# A nanobody against a CARD domain, side chain by side chain

The starting design is a nanobody that lays its long CDR3 loop along a CARD domain-containing protein from Percomorphaceae. Every structure here is a computer model, and every binding outcome is a prediction drawn from those models.

Target: ELKSKGKENKQKDKNIHFVECHRAALINRVSETGAILDKLREKDLISDENYDNVRGFKTTRNQMREILKIVTTKKGKDALYEILKGMKSLRPLMSELQGSQ

Starting nanobody: EVQLVESGGGLVQPGGSLRLSCAASGSTSGIIFAAWYRQAPGKGRELVAGIYSTGSTYYADSVKGRFTISRDNAKNTLYLQMNSLRPEDTAVYYCAFTKLGPDPYWATIYWGQGTLVTVSS

Computed backbone of the complex, before any changes:
């Protein structure tokens, strides 16, 4: 493109899932990783082995990193979003990340 | 469609300062997060600083206390004030605006073309 050097390059990433676009906030500001893991296992979205492996990480930051690494499908990411949205303690964070309120 | 144009990059000595600007145009309603990322040669792109529509800010540990993000909503312009620059800050800096889609699970991230910052004697 003759004018593509900064204007019409159409650089955009469409359909980036909520949990991926807010990866840093989830890693840094969510401490409830045990409850999230319990709910993911209850929904059969992670294996018992993955559940145990993530629980073995010593920090919630590392546990969240591993959750995001394991949850790769659209179905899994949608479920993670709904789990986060349904947790009362995370309501202020989720409102901020959604641009609500 | 959101279009982003960065400016303000350049060559600067260690300890120096630069101010990056990102002018946004197009349909800018619904932007929930505006941020600067950077990519050094041979490395992946990393989030440097961001500002949510609520005013809350994020800074990577490597830049806390040295960089300040700000936004002028009237001018649709995002700024990054970079002070006490170090050689490891050398990278192409990208402006990014995140816009919510109609589907609550999804967003679109719009990127600028990047502006080069070189910190070297």

Residues are numbered sequentially along each chain, not by an antibody scheme. CDR3 pairs backbone to backbone with the target around Asn15 to Phe18, while the binder's Tyr105 and Trp106 reach a helix carrying target Lys74, Asp78, Tyr81 and Glu82. In CDR2, Tyr52, Thr54 and Ser56 gather around target Glu96.

Each candidate changes the binder and is compared with the reference, the best design so far.

## CDR2 and the CDR3 strand

What happens on changing serine 56 to lysine and threonine 108 to tyrosine? Predicted affinity decreases sharply. Ser56 hydrogen-bonds to target Glu96, and Thr108 rests against target Lys12 and Lys14. The larger replacements may fit poorly, but the candidate has no reliable pose to inspect.

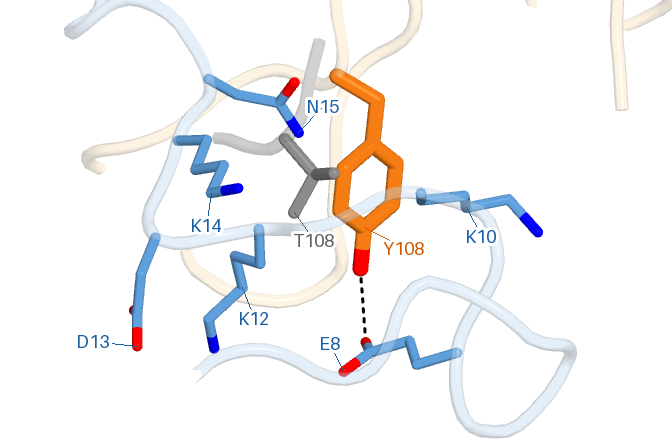
Threonine 108 to tyrosine near target Lys12 and Lys14, with the old side chain gray, the new one orange and target residues blue. These views use one predicted model apiece and draw its polar contacts as dashes; the discussion ignores those that don't recur across predictions.

How about threonine 54 to phenylalanine with tyrosine 58 to lysine? This candidate underperforms badly in silico. Phenylalanine cannot supply Thr54's hydrogen bond to target Glu96, and lysine replaces a ring lying against target Ala24. Either could matter, but the model cannot place this binder with confidence.

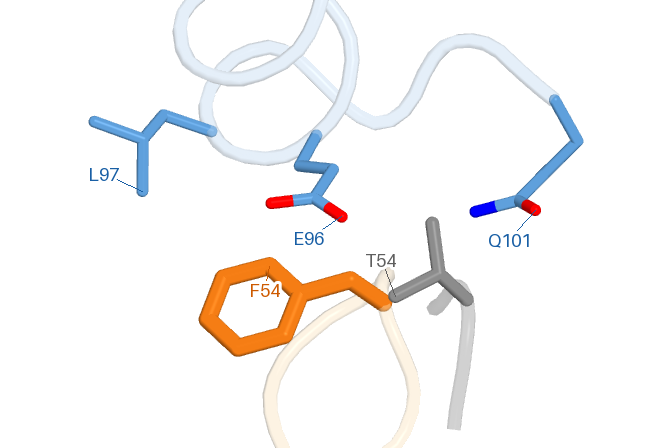
Threonine 54 to phenylalanine, with target Glu96, Leu97 and Gln101.

What does alanine 107 to glycine do alone? The modelled interaction gets much weaker, and no dependable pose emerges. Ala107 pairs with the backbone of target Asn15 and Ile16. Glycine can do that too, so its flexibility may be the difficulty in this particular sequence.

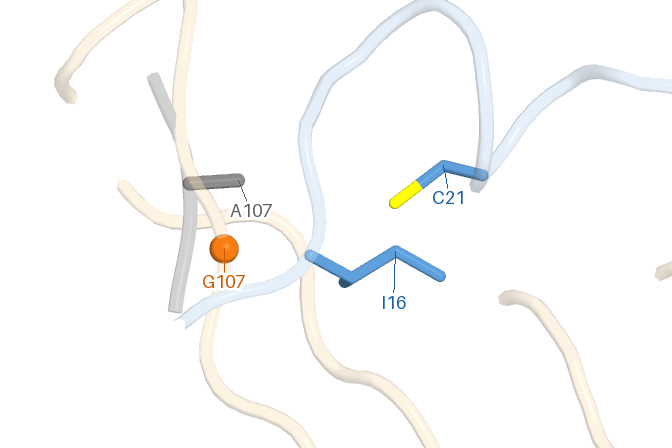
Alanine 107 to glycine, with target Ile16 and Cys21.

And tryptophan 106 to tyrosine, next door? Predicted affinity increases greatly, and this becomes the reference. The smaller ring still lies against target Asn15, His17 and Lys74, though it leaves Ile16. Tyrosine may suit this largely polar patch better, but no new contact explains the gain.

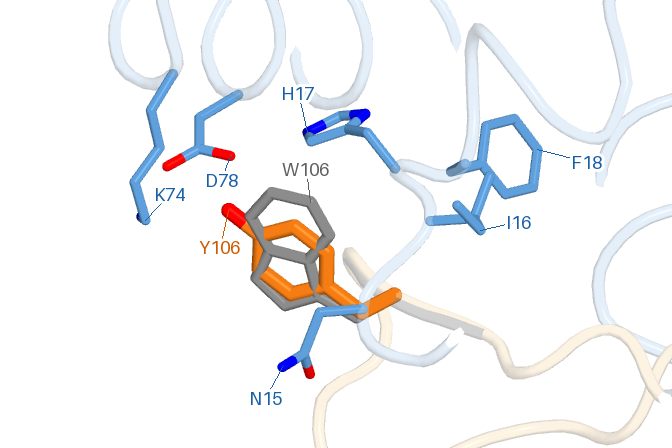
Tryptophan 106 to tyrosine among target Asn15, Ile16, His17 and Lys74.

## The flanks of CDR3 and the neighbouring loops

What follows from leucine 100 to tryptophan plus tyrosine 110 to methionine? The pair is predicted to weaken binding considerably. Trp100 trades target Gln98 for Phe18 and Gln101, while Met110 lets go of target Lys12. The binder's Glu1 and Thr108 also lose Lys12, suggesting that this end of the interface loosens.

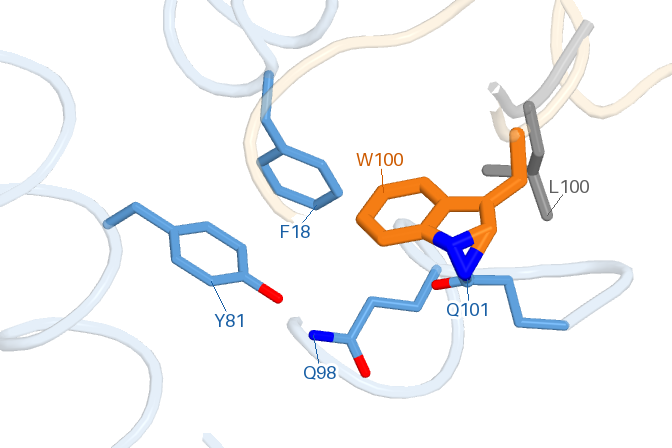
Leucine 100 to tryptophan, with target Phe18, Gln98 and Gln101.

How do threonine 54 to glycine and tyrosine 110 to leucine fare? They underperform in silico. Gly54 gives up the hydrogen bond to target Glu96, and Leu110 no longer holds target Lys12. New packing elsewhere, including binder Thr98 against target Cys21, apparently does not compensate.

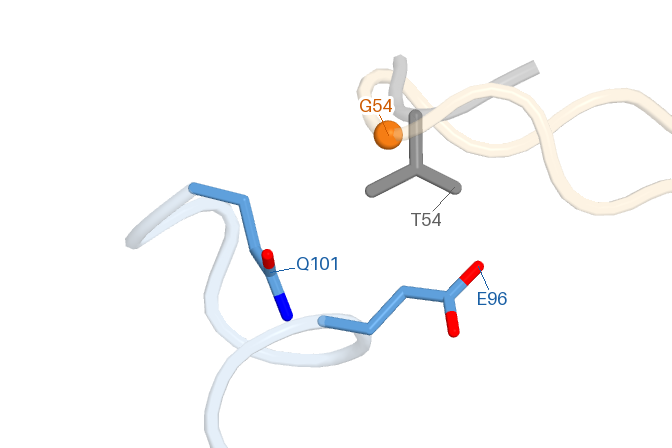
Threonine 54 to glycine, with target Glu96 and Gln101.

What if alanine 34 to methionine accompanies alanine 107 to glycine? The modelled interaction gets stronger, and both changes enter the reference. Gly107 keeps the backbone pairing with target Asn15 and Ile16, and binder Thr98 meets target Cys21. Met34, in CDR1, has no lasting target contact and may instead support the loops from within. Glycine fared poorly earlier, but Met34 and Tyr106 have both arrived since, so either could explain the reversal.

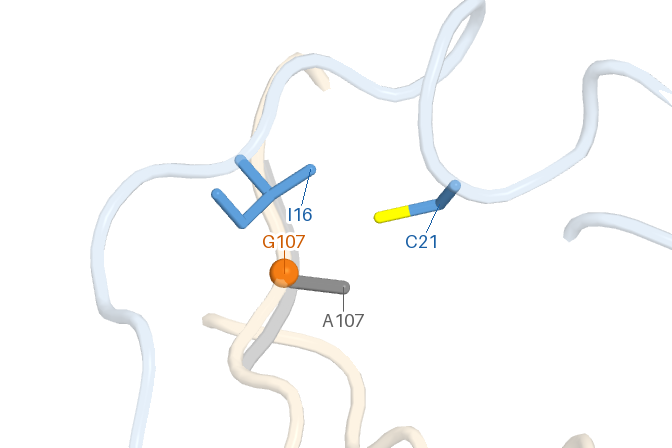
Alanine 107 to glycine beside target Ile16 and Cys21.

Does serine 56 to threonine make a difference? Predicted affinity is essentially unchanged, so the reference keeps serine. Both side chains offer a hydroxyl to target Glu96, and the extra methyl group seems to add little.

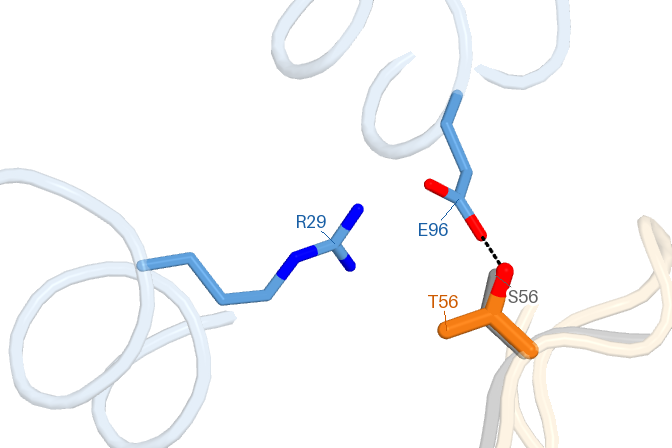
Serine 56 to threonine, with target Arg29 and Glu96.

What about glycine 101 to leucine, within CDR3? It is predicted to weaken binding. Gly101 has no stable target contact, and leucine only grazes target Asn15. Nearby residues actually gain packing, so the contacts do not explain the result; the loop may need glycine's backbone freedom here.

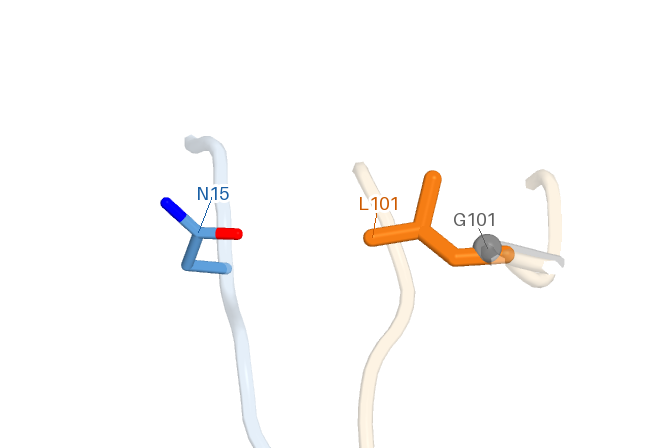
Glycine 101 to leucine near target Asn15.

## The aromatic side chains of CDR2 and CDR3

What happens when tyrosines 105 and 106 both change to phenylalanine? Predicted affinity decreases steeply. Both rings keep their packing, but Phe105 cannot make Tyr105's hydrogen bond to target Glu82. That loss is a plausible cause, although the two hydroxyls are removed together.

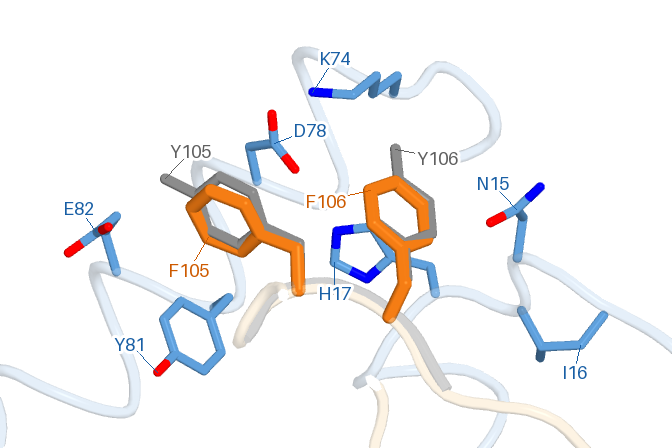
Tyrosines 105 and 106 to phenylalanine, with target His17, Lys74 and Glu82.

How does proline 104 to alanine work with tyrosine 106 to leucine? The candidate underperforms by a wide margin in silico. Leu106 retains target Asn15 but loses His17 and Lys74, while position 104 shifts from brushing target Phe18 and Tyr81 to touching Gln98. Binder Tyr105 also loses its bond to target Glu82, so the rigid proline, the neighbouring ring or both may help position it.

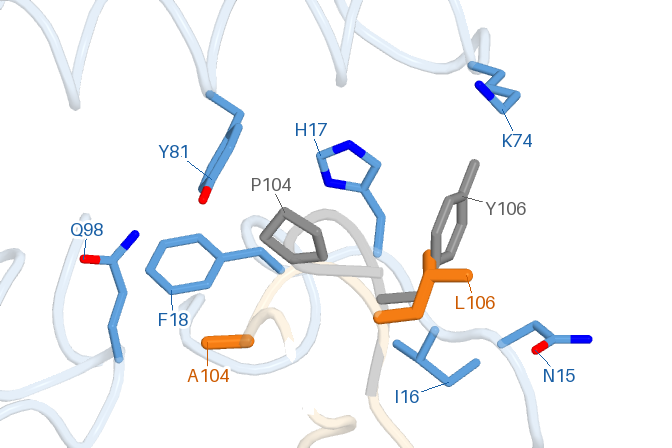
Proline 104 to alanine and tyrosine 106 to leucine, with target Asn15, His17, Lys74 and Gln98.

In CDR2, what comes of tyrosine 52 to phenylalanine with serine 56 to threonine? The modelled interaction gets weaker. Phe52 stays against target Glu96 and Leu97 but loses the hydrogen bond and packing with His22. Thr56 still bonds to Glu96 and was neutral alone, which points to the missing tyrosine hydroxyl.

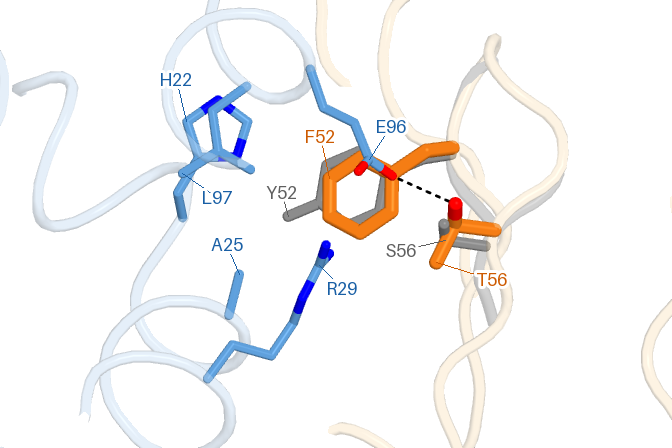
Tyrosine 52 to phenylalanine and serine 56 to threonine, with target His22, Glu96 and Leu97.

And tyrosine 52 to leucine with glycine 107 to tyrosine? These are predicted to weaken binding greatly. Leu52 loses target His22, while Tyr107 keeps the backbone pairing and adds contacts with target Phe18, Cys21, His22 and Leu97. These may fail to replace Tyr52's contribution, or the bulky ring may strain the fit.

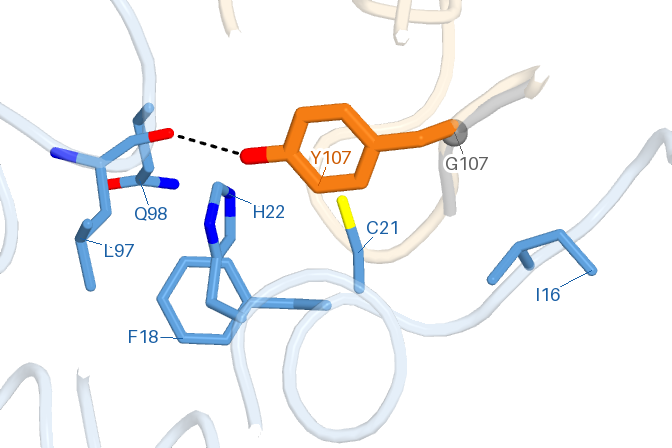
Glycine 107 to tyrosine among target Phe18, Cys21, His22 and Leu97.

Where do tyrosine 105 to alanine and tyrosine 110 to arginine lead? Predicted affinity decreases markedly. Ala105 keeps its backbone bond to target Phe18 and touches Tyr81, but no longer reaches Asp78 or Glu82. Arg110 exchanges packing on target Lys12 for a salt bridge to Asp13, apparently too little to offset the losses.

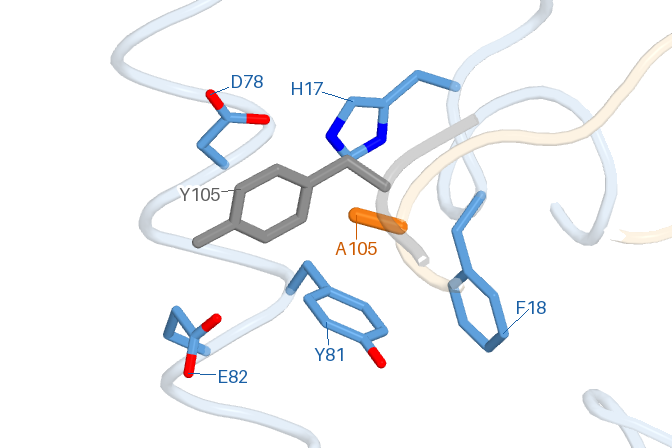
Tyrosine 105 to alanine, with target Phe18, Asp78, Tyr81 and Glu82.

## The loops facing the target's later helices

What is the effect of leucine 100 to proline and aspartate 103 to serine? The candidate outperforms the reference in silico and replaces it. Pro100 only skims target Gln98, where leucine was packed, and position 103 makes no steady contact before or after. Binder Ile32 gains target Gln98 and Gly99, and binder Pro102 meets target Asn15, though some other contacts lapse. A stiffer loop or the removal of a negative charge might be responsible.

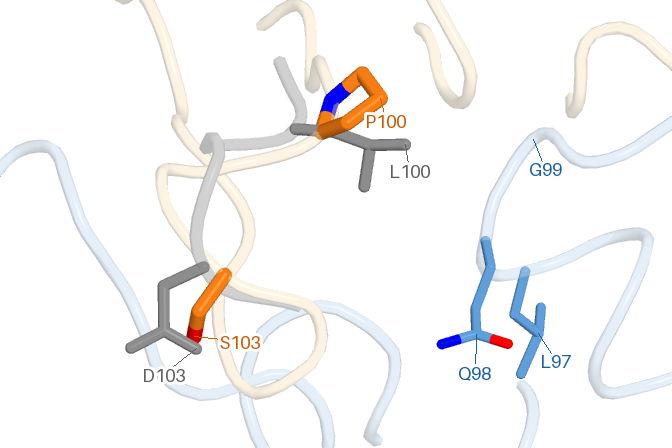
Leucine 100 to proline and aspartate 103 to serine, with target Leu97, Gln98 and Gly99.

How about isoleucine 32 to tyrosine with tyrosine 52 to methionine? The modelled interaction gets far weaker. Ile32, in CDR1, sits against target Leu97, Gln98 and Gly99, whereas Tyr32 merely brushes His22 and Leu97. Met52 touches target His22 without a hydrogen bond and loses Ala25 and Glu96. Both changes may contribute.

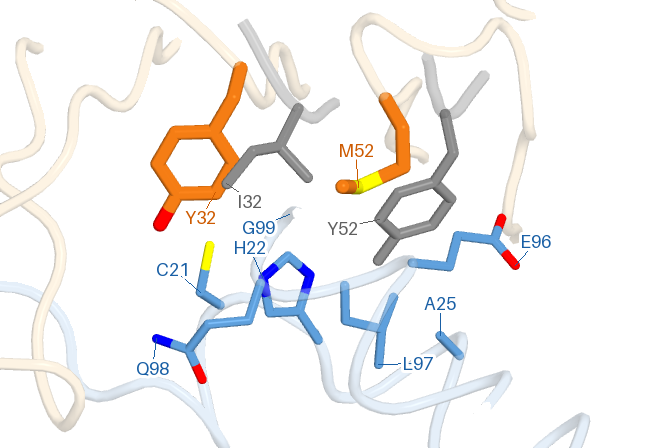
Isoleucine 32 to tyrosine and tyrosine 52 to methionine, with target His22, Glu96, Leu97 and Gln98.

What do serine 56 to glycine and tyrosine 105 to leucine bring? They underperform heavily in silico. Gly56 loses the hydrogen bond to target Glu96, and Leu105 keeps much of the packing but loses the bond to target Glu82. Binder Tyr52's bond to target His22 also disappears, again suggesting that these polar contacts matter.

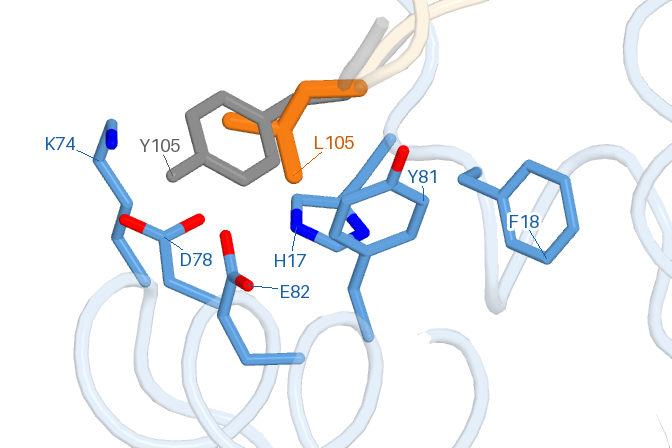
Tyrosine 105 to leucine, with target His17, Asp78, Tyr81 and Glu82.

## The whole interface

The best design combines alanine 34 to methionine, leucine 100 to proline, aspartate 103 to serine, tryptophan 106 to tyrosine and alanine 107 to glycine. It far outperforms the start in silico, with a confidently modelled interface.

Final nanobody: EVQLVESGGGLVQPGGSLRLSCAASGSTSGIIFMAWYRQAPGKGRELVAGIYSTGSTYYADSVKGRFTISRDNAKNTLYLQMNSLRPEDTAVYYCAFTKPGPSPYYGTIYWGQGTLVTVSS

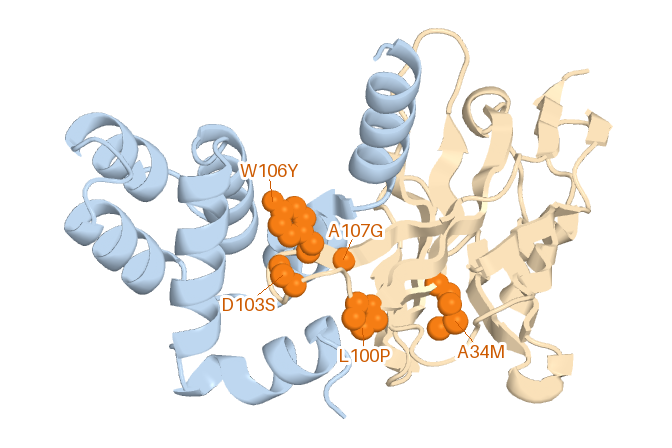
The final complex, with the target pale blue, the binder pale orange and side chains that differ from the start as orange spheres.

The predictions favor a CDR3 that pairs with the target's backbone and presents tyrosines at 105 and 106. Tyr105 lies on the helix and bonds to target Glu82, while Tyr106, the one gain traced to a single change, covers target His17 and Lys74. In CDR2 they favor hydroxyls: Tyr52 for target His22, and Thr54 with serine or threonine at 56 for target Glu96.

Around these anchors, the models prefer the binder's Ile32, Gly101, Pro104 and Tyr110 and a small residue at 107, though most of that evidence comes from paired changes, and glycine at 107 depends on its surroundings. They disfavor stripping hydroxyls from the anchors, replacing the anchoring rings with aliphatic side chains, and adding bulk along CDR3, even when it brings new contacts.